Minibinder design against the Leptospira MqsA family antitoxin

The target was a type II toxin-antitoxin system MqsA family antitoxin from Leptospira.

Target sequence: MKEKVWKDCPSCGSRDSMQYKKKQKFTAKVHGSDETVNVTDLDGYFCSVCGEGIYTRQSQAKINEEVARVKAIIASKEVTVSEVIKVEELTGLLKTTRQNIHSMMKTGKLPYVIVSGEMKPYRATLTKARELVKKSKVRSLISH

Starting minibinder, 77 residues: QEDYTEEEMEALRKAFQAARKYIKKHGVDKKEFIVQLSGGLPKIYSDNPKYPLDKYFDPDMSEEEILELIEEEIENQ

Here is the predicted structure of the unmutated complex.
């Protein structure tokens, strides 16, 4: 009956080992700092044999948003206001809307800084966006 | 879209297998790598300075291609 998203462990290969669990925690250090991310009240599938886990889509989104926020706090300590850029540089480059840029920052696809309590793109945001464009072009050429 | 698609599950499975192969090949503690799906893309993250990794992978990549990129990314840090 519970043959849902995950049955066999995608890591260790154990069959029928994935167990749905609620109220789980995620803890990780942010790369290159001593700041940590702590997220609670998460649901996911966890292997009874090796312990490997996969969070539900909703729980993974909560983790991603918190990781992005902690990284933004770290970046805000080192970035000057002069490095903040206009969203138009990103919407033109990525061929997308302001709303999608905001969503990409919130979900961790683009880095951001916090200025007066608001998410703002900055020079590293533009660098990452350029990498995404290059990656898409290379993949497209290879696929043909 | 509330559940992972078959394509997302397969991409994630390949990322797990690539990470596991790296761990076995190099004697790394398996807890060093976090494999997840973020925005429809598999991602592998490690906060260990000996094996620093924070990289998204193309969902169409084979397990072997992902392993090669893991090795390159870590060697070039």
């Amino acid at each position: 009956m519970k043959e849902k998203v995950w049955k066999d462990c995608p890591s260790c290969g154990s069959r029928d080992s994935m167990q749905y669990k609620k109220k789980q925690k995620f803890t990780a250090k942010v790369h290159g700092s001593d700041e940590t991310v702590n997220v609670t009240d998460l649901d996911g599938y966890f292997c009874s044999v090796c312990g490997e886990g996969i969070y539900t889509r909703q729980s993974q989104a909560k983790i991603n948003e918190e990781v992005a926020r902690v990284k933004a706090i770290i970046a805000s300590k080192e970035v000057t206001v002069s490095e903040v850029i206009k969203v138009e540089e990103l919407t033109g480059l990525l061929k997308t809307t302001r709303q999608n840029i905001h969503s990409m920052m919130k979900t961790g696809k683009l880095p951001y800084v916090i200025v007066s309590g608001e998410m703002k793109p900055y020079r590293a945001t533009l660098t990452k966006a350029r990498e995404l464009v290059k990656k898409s072009k290379v993949r497209s050429l290879i696929s043909h | 879209q509330e559940d992972y698609t078959e394509e997302e599950m397969e991409a994630l499975r390949k990322a797990f297998q690539a990470a596991r192969k790296y761990i076995k090949k190099h004697g790394v503690d398996k807890k060093e790598f976090i494999v997840q799906l973020s925005g429809g893309l598999p991602k592998i993250y490690s906060d260990n300075p000996k094996y620093p990794l924070d990289k998204y992978f193309d969902p169409d990549m084979s397990e072997e291609e992902i392993l090669e990129l893991i090795e390159e990314e870590i060697e070039n840090q």

All structures and outcomes here were predicted rather than measured, and real binding may differ.

The first variant combined the binder swaps Y4T, F16W and D58A, and was predicted to impair binding severely. In the starting design, Y4 lay against target T56 and R57, F16 in the first helix covered target P10, S11, E52 and I54, and D58 formed a salt bridge with target R139. The variant could not be placed reliably on the target. Lost packing at position 4 or crowding at 16 may have contributed, and the starting design was kept.

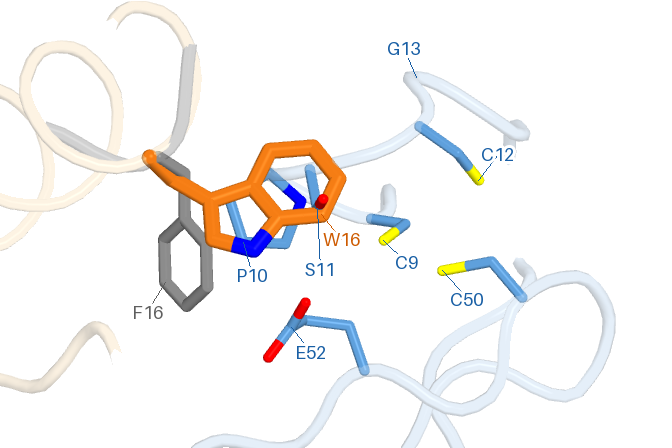
F16W laid onto the starting pose near target P10, S11 and E52, with the old side chain gray, the new one orange and target residues blue. The close-ups each come from a single predicted structure, whose polar contacts are dashed; the text counts only contacts that most of the models share.

R13F, Q36K and P52E together were predicted to be strongly deleterious. Binder R13 had rested on target P10, Q36 in the first strand had hydrogen-bonded to target Q60, and P52 had touched target H31. Each swap altered charge at the interface, but no dependable complex emerged to show which mattered.

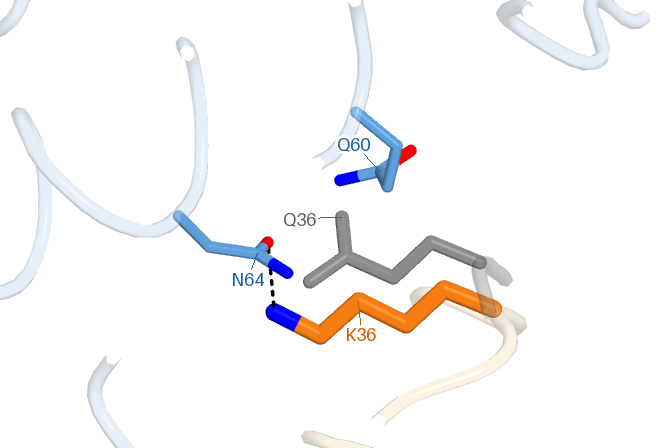
Q36K with target Q60 and N64.

A variant with F16Y, L37I and Y56F was predicted to impair binding. Binder Y16 kept the phenylalanine's packing and added a hydrogen bond to the backbone of target G53. I37 stayed peripheral, while F56 settled against target K109, K128 and L132. Elsewhere, binder Y45 lost its hydrogen bonds to the backbone of target K29 and H31, which may have outweighed the gains.

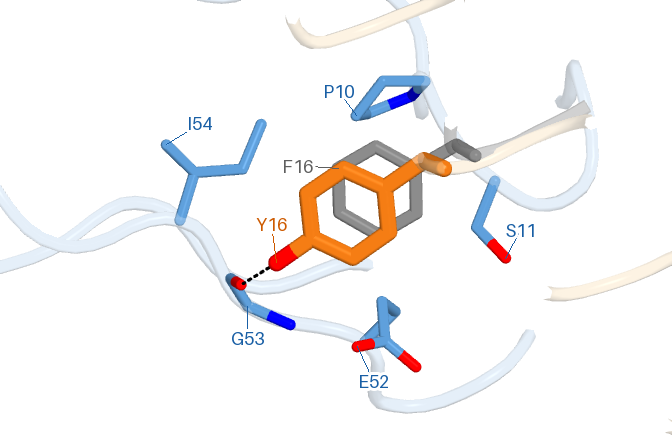
F16Y among target P10, S11, E52, G53 and I54.

The swaps D3N, E8Y and Q36D were predicted to impair binding greatly. The backbone of binder D3 had hydrogen-bonded to target R57, and binder E8 had formed a salt bridge with the same arginine. Removing these acids plausibly left its charge less well matched, while aspartate at 36 may have been a poor partner for target Q60. Without a reliable pose, neither idea could be checked.

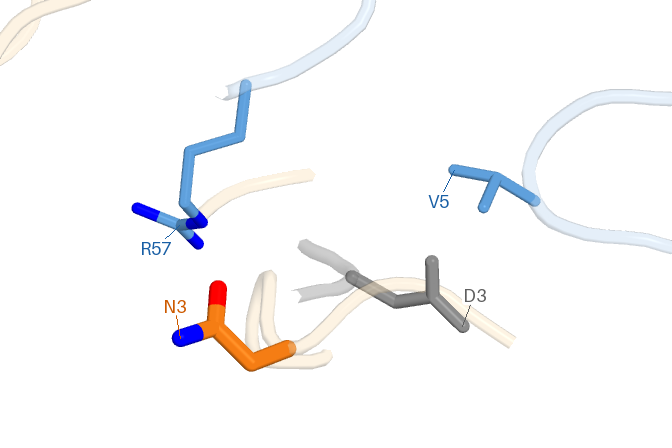
D3N laid onto the starting pose, beside target V5 and R57.

Y4L, E8N and R20E were predicted to be highly deleterious as a set, and left the binder's placement uncertain. They removed the ring that lay on target T56 and R57, the acid paired with that R57, and the arginine that hydrogen-bonded to target S11 and touched C12. Any of these losses could have been responsible.

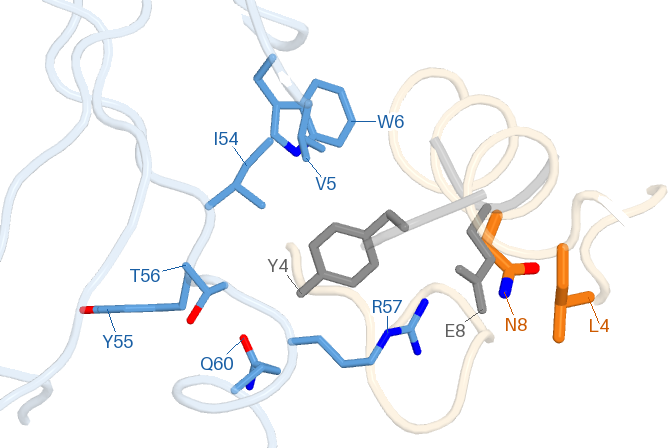
Y4L and E8N laid onto the starting pose, near target Y55, T56 and R57.

Combining E2W, Y4Q and D58A was predicted to be neutral. Binder E2 had hardly reached the target, whereas W2 nestled among target V5, W6, M18, Y45 and I54 in a shifted pose. Q4 preserved the tyrosine's hydrogen bond to the backbone of target Y55, and A58 gave up the salt bridge with target R139. Gains and losses may have balanced, and the starting design remained the best design so far.

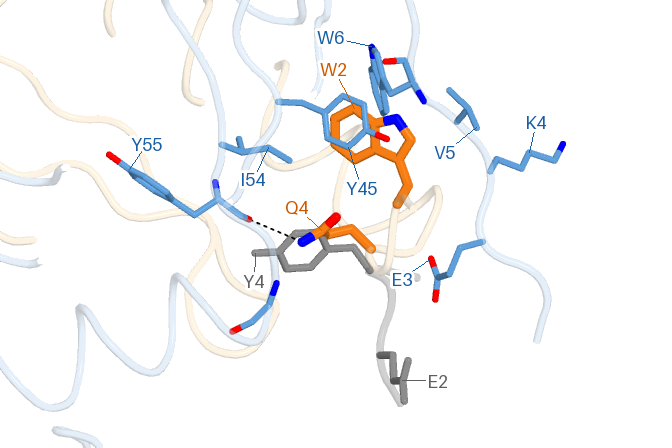
Y4Q and E2W with target V5, W6, Y45, I54 and Y55.

L12M alone was predicted to leave binding about the same. The leucine, in the binder's first helix, had contacted target W6 and I54, while methionine retained only W6. The salt bridge from binder D58 to target R139 also disappeared, suggesting that it was dispensable. The swap was not kept.

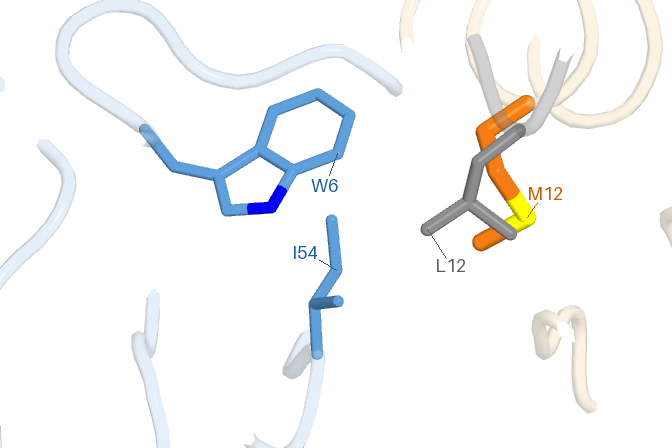
L12M beside target W6 and I54.

The variant carrying Y4H, L41R and M61L was predicted to improve binding. As the pose shifted, binder H4 exchanged the tyrosine's contacts with target Y55, T56 and R57 for a hydrogen bond to target W6 and a backbone-to-backbone bond with target K4. Binder E6 and M9 also came to rest on that lysine. Positions 41 and 61 had no stable target contact before or after, so H4 was the likeliest contributor, though it was not tested alone. All three swaps were carried forward.

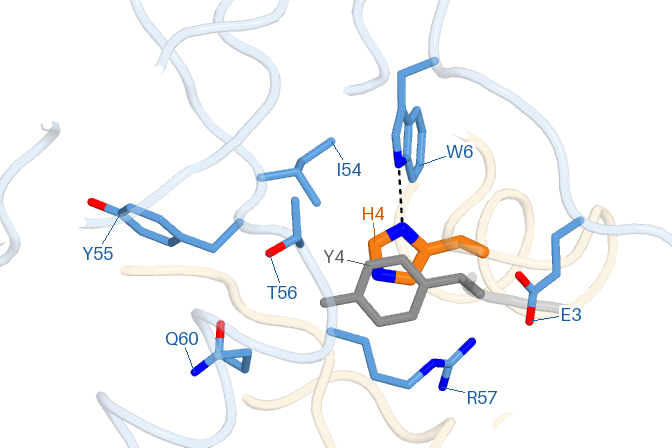
Y4H with target W6, Y55, T56 and R57.

Adding G39H was predicted to be beneficial. The glycine, in a loop between binder strands, had made no lasting contact. Histidine reached target T107 and K109 and hydrogen-bonded to the T107 backbone. Its ring offers both a packing surface and polar nitrogens, which probably let it extend the interface here. This became the best design so far.

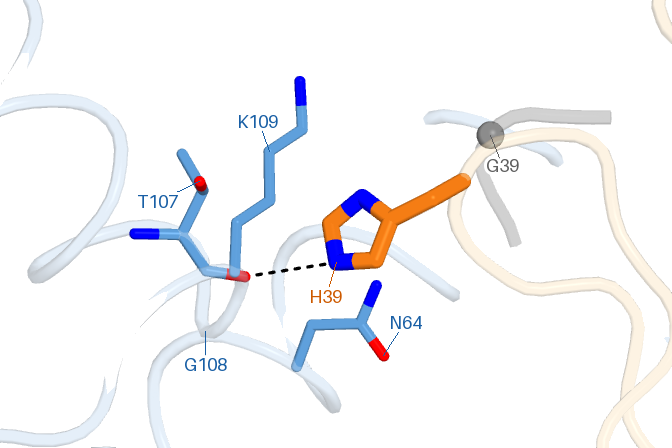
G39H near target N64, T107, G108 and K109.

Y56E was predicted to be neutral and was not adopted. Neither residue at this site in the binder's third strand engaged the target consistently, which may explain why so large a chemical change mattered so little.

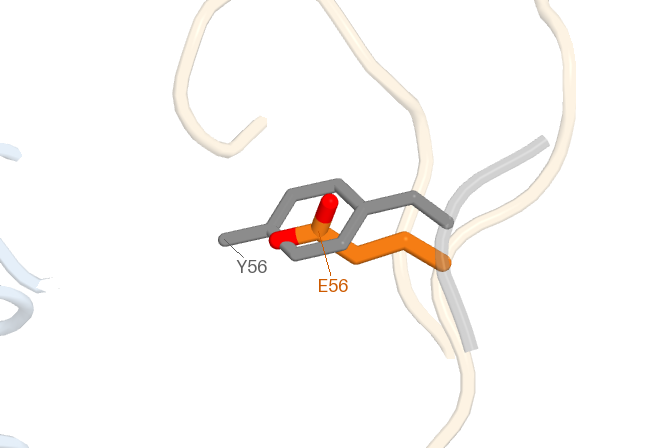
Y56E, with no target residue close enough to be drawn.

Together, E2V, L12V and F16V were predicted to be deleterious. Binder V2 picked up target E3, and V12 still reached target W6 and I54. V16 held on to target P10 and S11 but lost E52 and I54. Valine seemed too small to span the patch that phenylalanine had covered, although the other swaps may have shared in the effect.

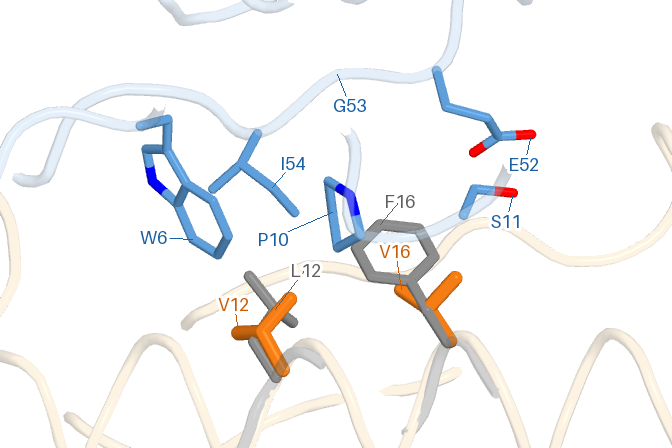
F16V and L12V with target W6, P10, S11, E52 and I54.

The loop swap L53V was predicted to make little difference to binding. This binder position had no persistent target contact with either side chain, and leucine was retained.

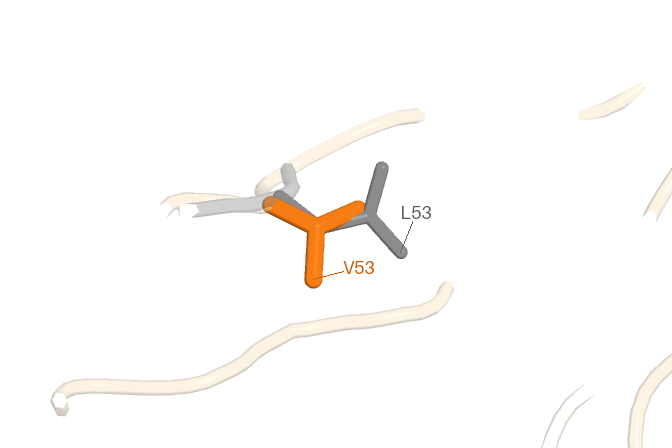
L53V, with no target residue near enough to show.

L12I, L37F and D47N were jointly predicted to improve binding. Binder I12 kept the hydrophobic contact with target W6 and I54, and F37, like the leucine, only grazed the target. Where D47 had simply leaned on target K29, N47 hydrogen-bonded to its backbone and packed against target A28. An amide can donate a hydrogen bond where a carboxylate cannot, which may suit this target strand. Binder Q36 and S46 also gained hydrogen bonds to target Q60 and H31, respectively, while binder R20 and H39 lost theirs to the target backbone. No swap could be credited alone, and all three entered the best design so far.

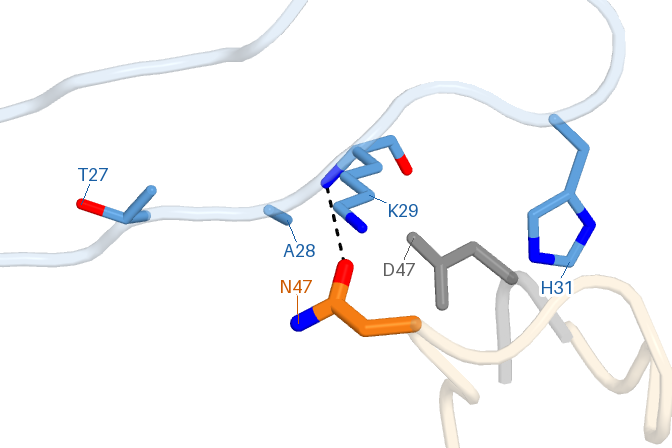
D47N alongside target T27, A28, K29 and H31.

M9I was predicted to be neutral. In the binder's first helix, methionine had touched target K4 and W6, and isoleucine kept only W6. A hydrophobic contact with the tryptophan appeared sufficient, but the swap was not carried forward.

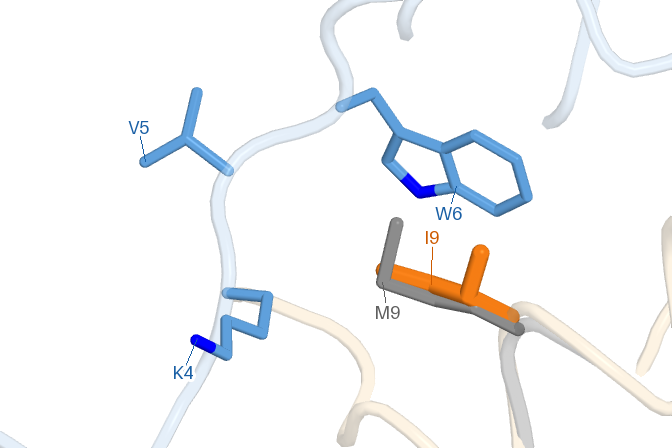
M9I next to target K4, V5 and W6.

A variant with Q17V, F33R and F37L was predicted to impair binding sharply. Binder Q17 had hydrogen-bonded to the backbone of target P10 and S11, which a valine side chain cannot do. Position 33 stayed marginal to the interface, and the backbone of L37 bonded to target Q60. The pose shifted, separating binder I34 from target F26 and binder Q36 from target Q60, so the cost may have come from both the helix and the strand.

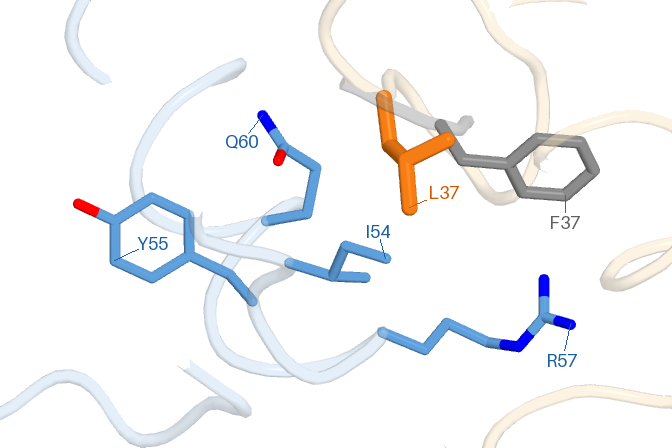
F37L near target I54, Y55, R57 and Q60.

On its own, Q36S was predicted to leave binding essentially unchanged. Serine still touched target Q60, but lacked the glutamine's hydrogen bond to it and its packing against target F26. Those interactions therefore seemed inessential, though glutamine stayed in the design.

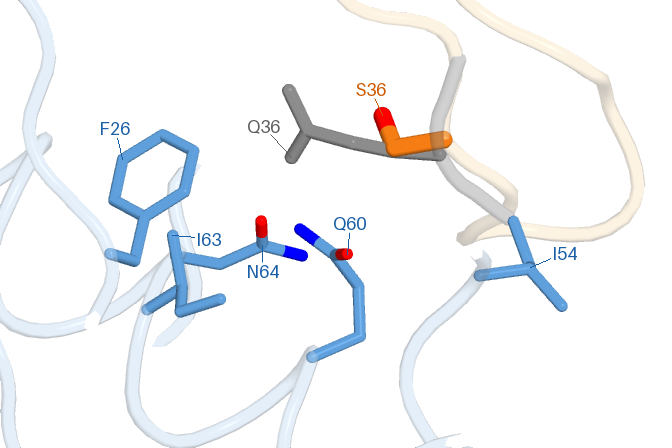
Q36S with target F26, Q60 and N64.

The combination of I12F, R13Y and D54P was predicted to be strongly deleterious, and yielded no trustworthy pose. Binder I12 had fitted against target W6 and I54, R13 against target P10, and D54 had formed a salt bridge with target K71. The aromatic rings may have crowded the helix face, while proline removed the charge and could have distorted the binder's third strand.

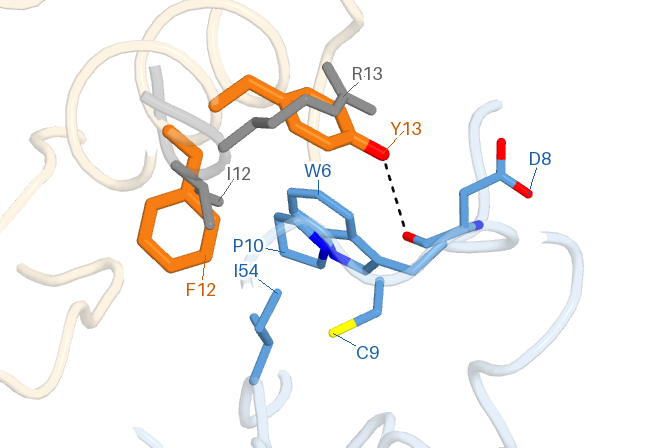
I12F and R13Y near target W6, P10 and I54.

R13L, Q36V and S38Q were predicted to impair binding severely. The swapped binder sites explained little: L13 still met target P10, V36 still touched target Q60 without the hydrogen bond, and Q38 bonded to target Q60 as well as the serine's partner, N64. The damage may have been indirect, since binder I12 lost target I54, binder I34 lost target F26, and binder Q17 lost its bond to the backbone of target S11.

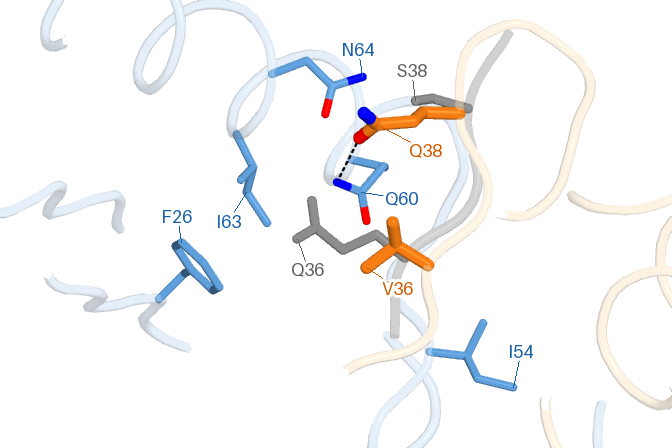
Q36V and S38Q facing target F26, Q60 and N64.

The charge reversal E8R was predicted to be deleterious. Binder E8 had formed a salt bridge with target R57, and the new arginine, though still in contact, put a positive charge beside it. Binder D3 also lost its hold on target T56 and R57. With no other swap present, repulsion in place of attraction was the likely cause.

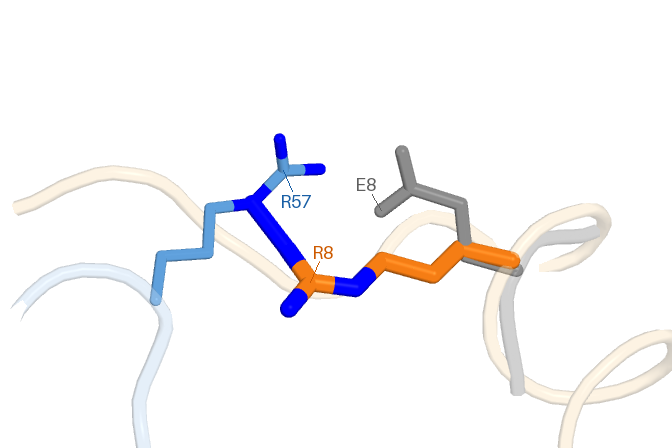
E8R beside target R57.

The best design overall carried Y4H, L12I, L37F, G39H, L41R, D47N and M61L. It was predicted to bind far better than the starting design, with a confidently modelled interface.

Final sequence: QEDHTEEEMEAIRKAFQAARKYIKKHGVDKKEFIVQFSHGRPKIYSNNPKYPLDKYFDPDLSEEEILELIEEEIENQ

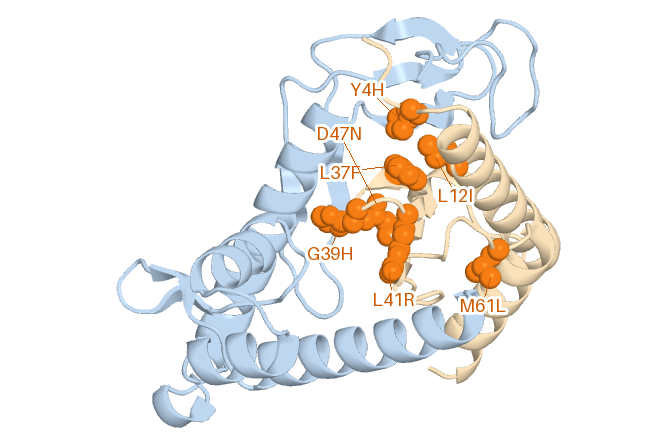
The final complex, with the target pale blue, the binder pale orange and side chains that differ from the start as orange spheres.

Along the binder's first helix, the predictions favored an acid at 8 facing target R57, medium-sized hydrophobic residues at 9 and 12 against target W6, and phenylalanine at 16 over target P10, S11 and E52. Hydrogen-bond donors at 17 and 20 engaged the target loop around S11. On the binder's strands, the favored design kept I34 against target F26, glutamine at 36 by target Q60 (serine also served), S38 bonded to target N64, Y45 along target A28, K29 and H31, and an acid at 54 opposite target K71. In the binder's loops, histidine at 39, reaching target K109, was the only gain shown by a single swap. Histidine at 4 and asparagine at 47 offered hydrogen bonds to target W6 and K29 within beneficial combinations.

The predictions argued most directly against a positive charge at binder position 8. With less certainty, because the swaps came in groups, they also disfavored replacing binder R13, F16, Q17 or R20, putting a charged residue at 36 or proline at 54, and any change that drew binder I34 away from target F26.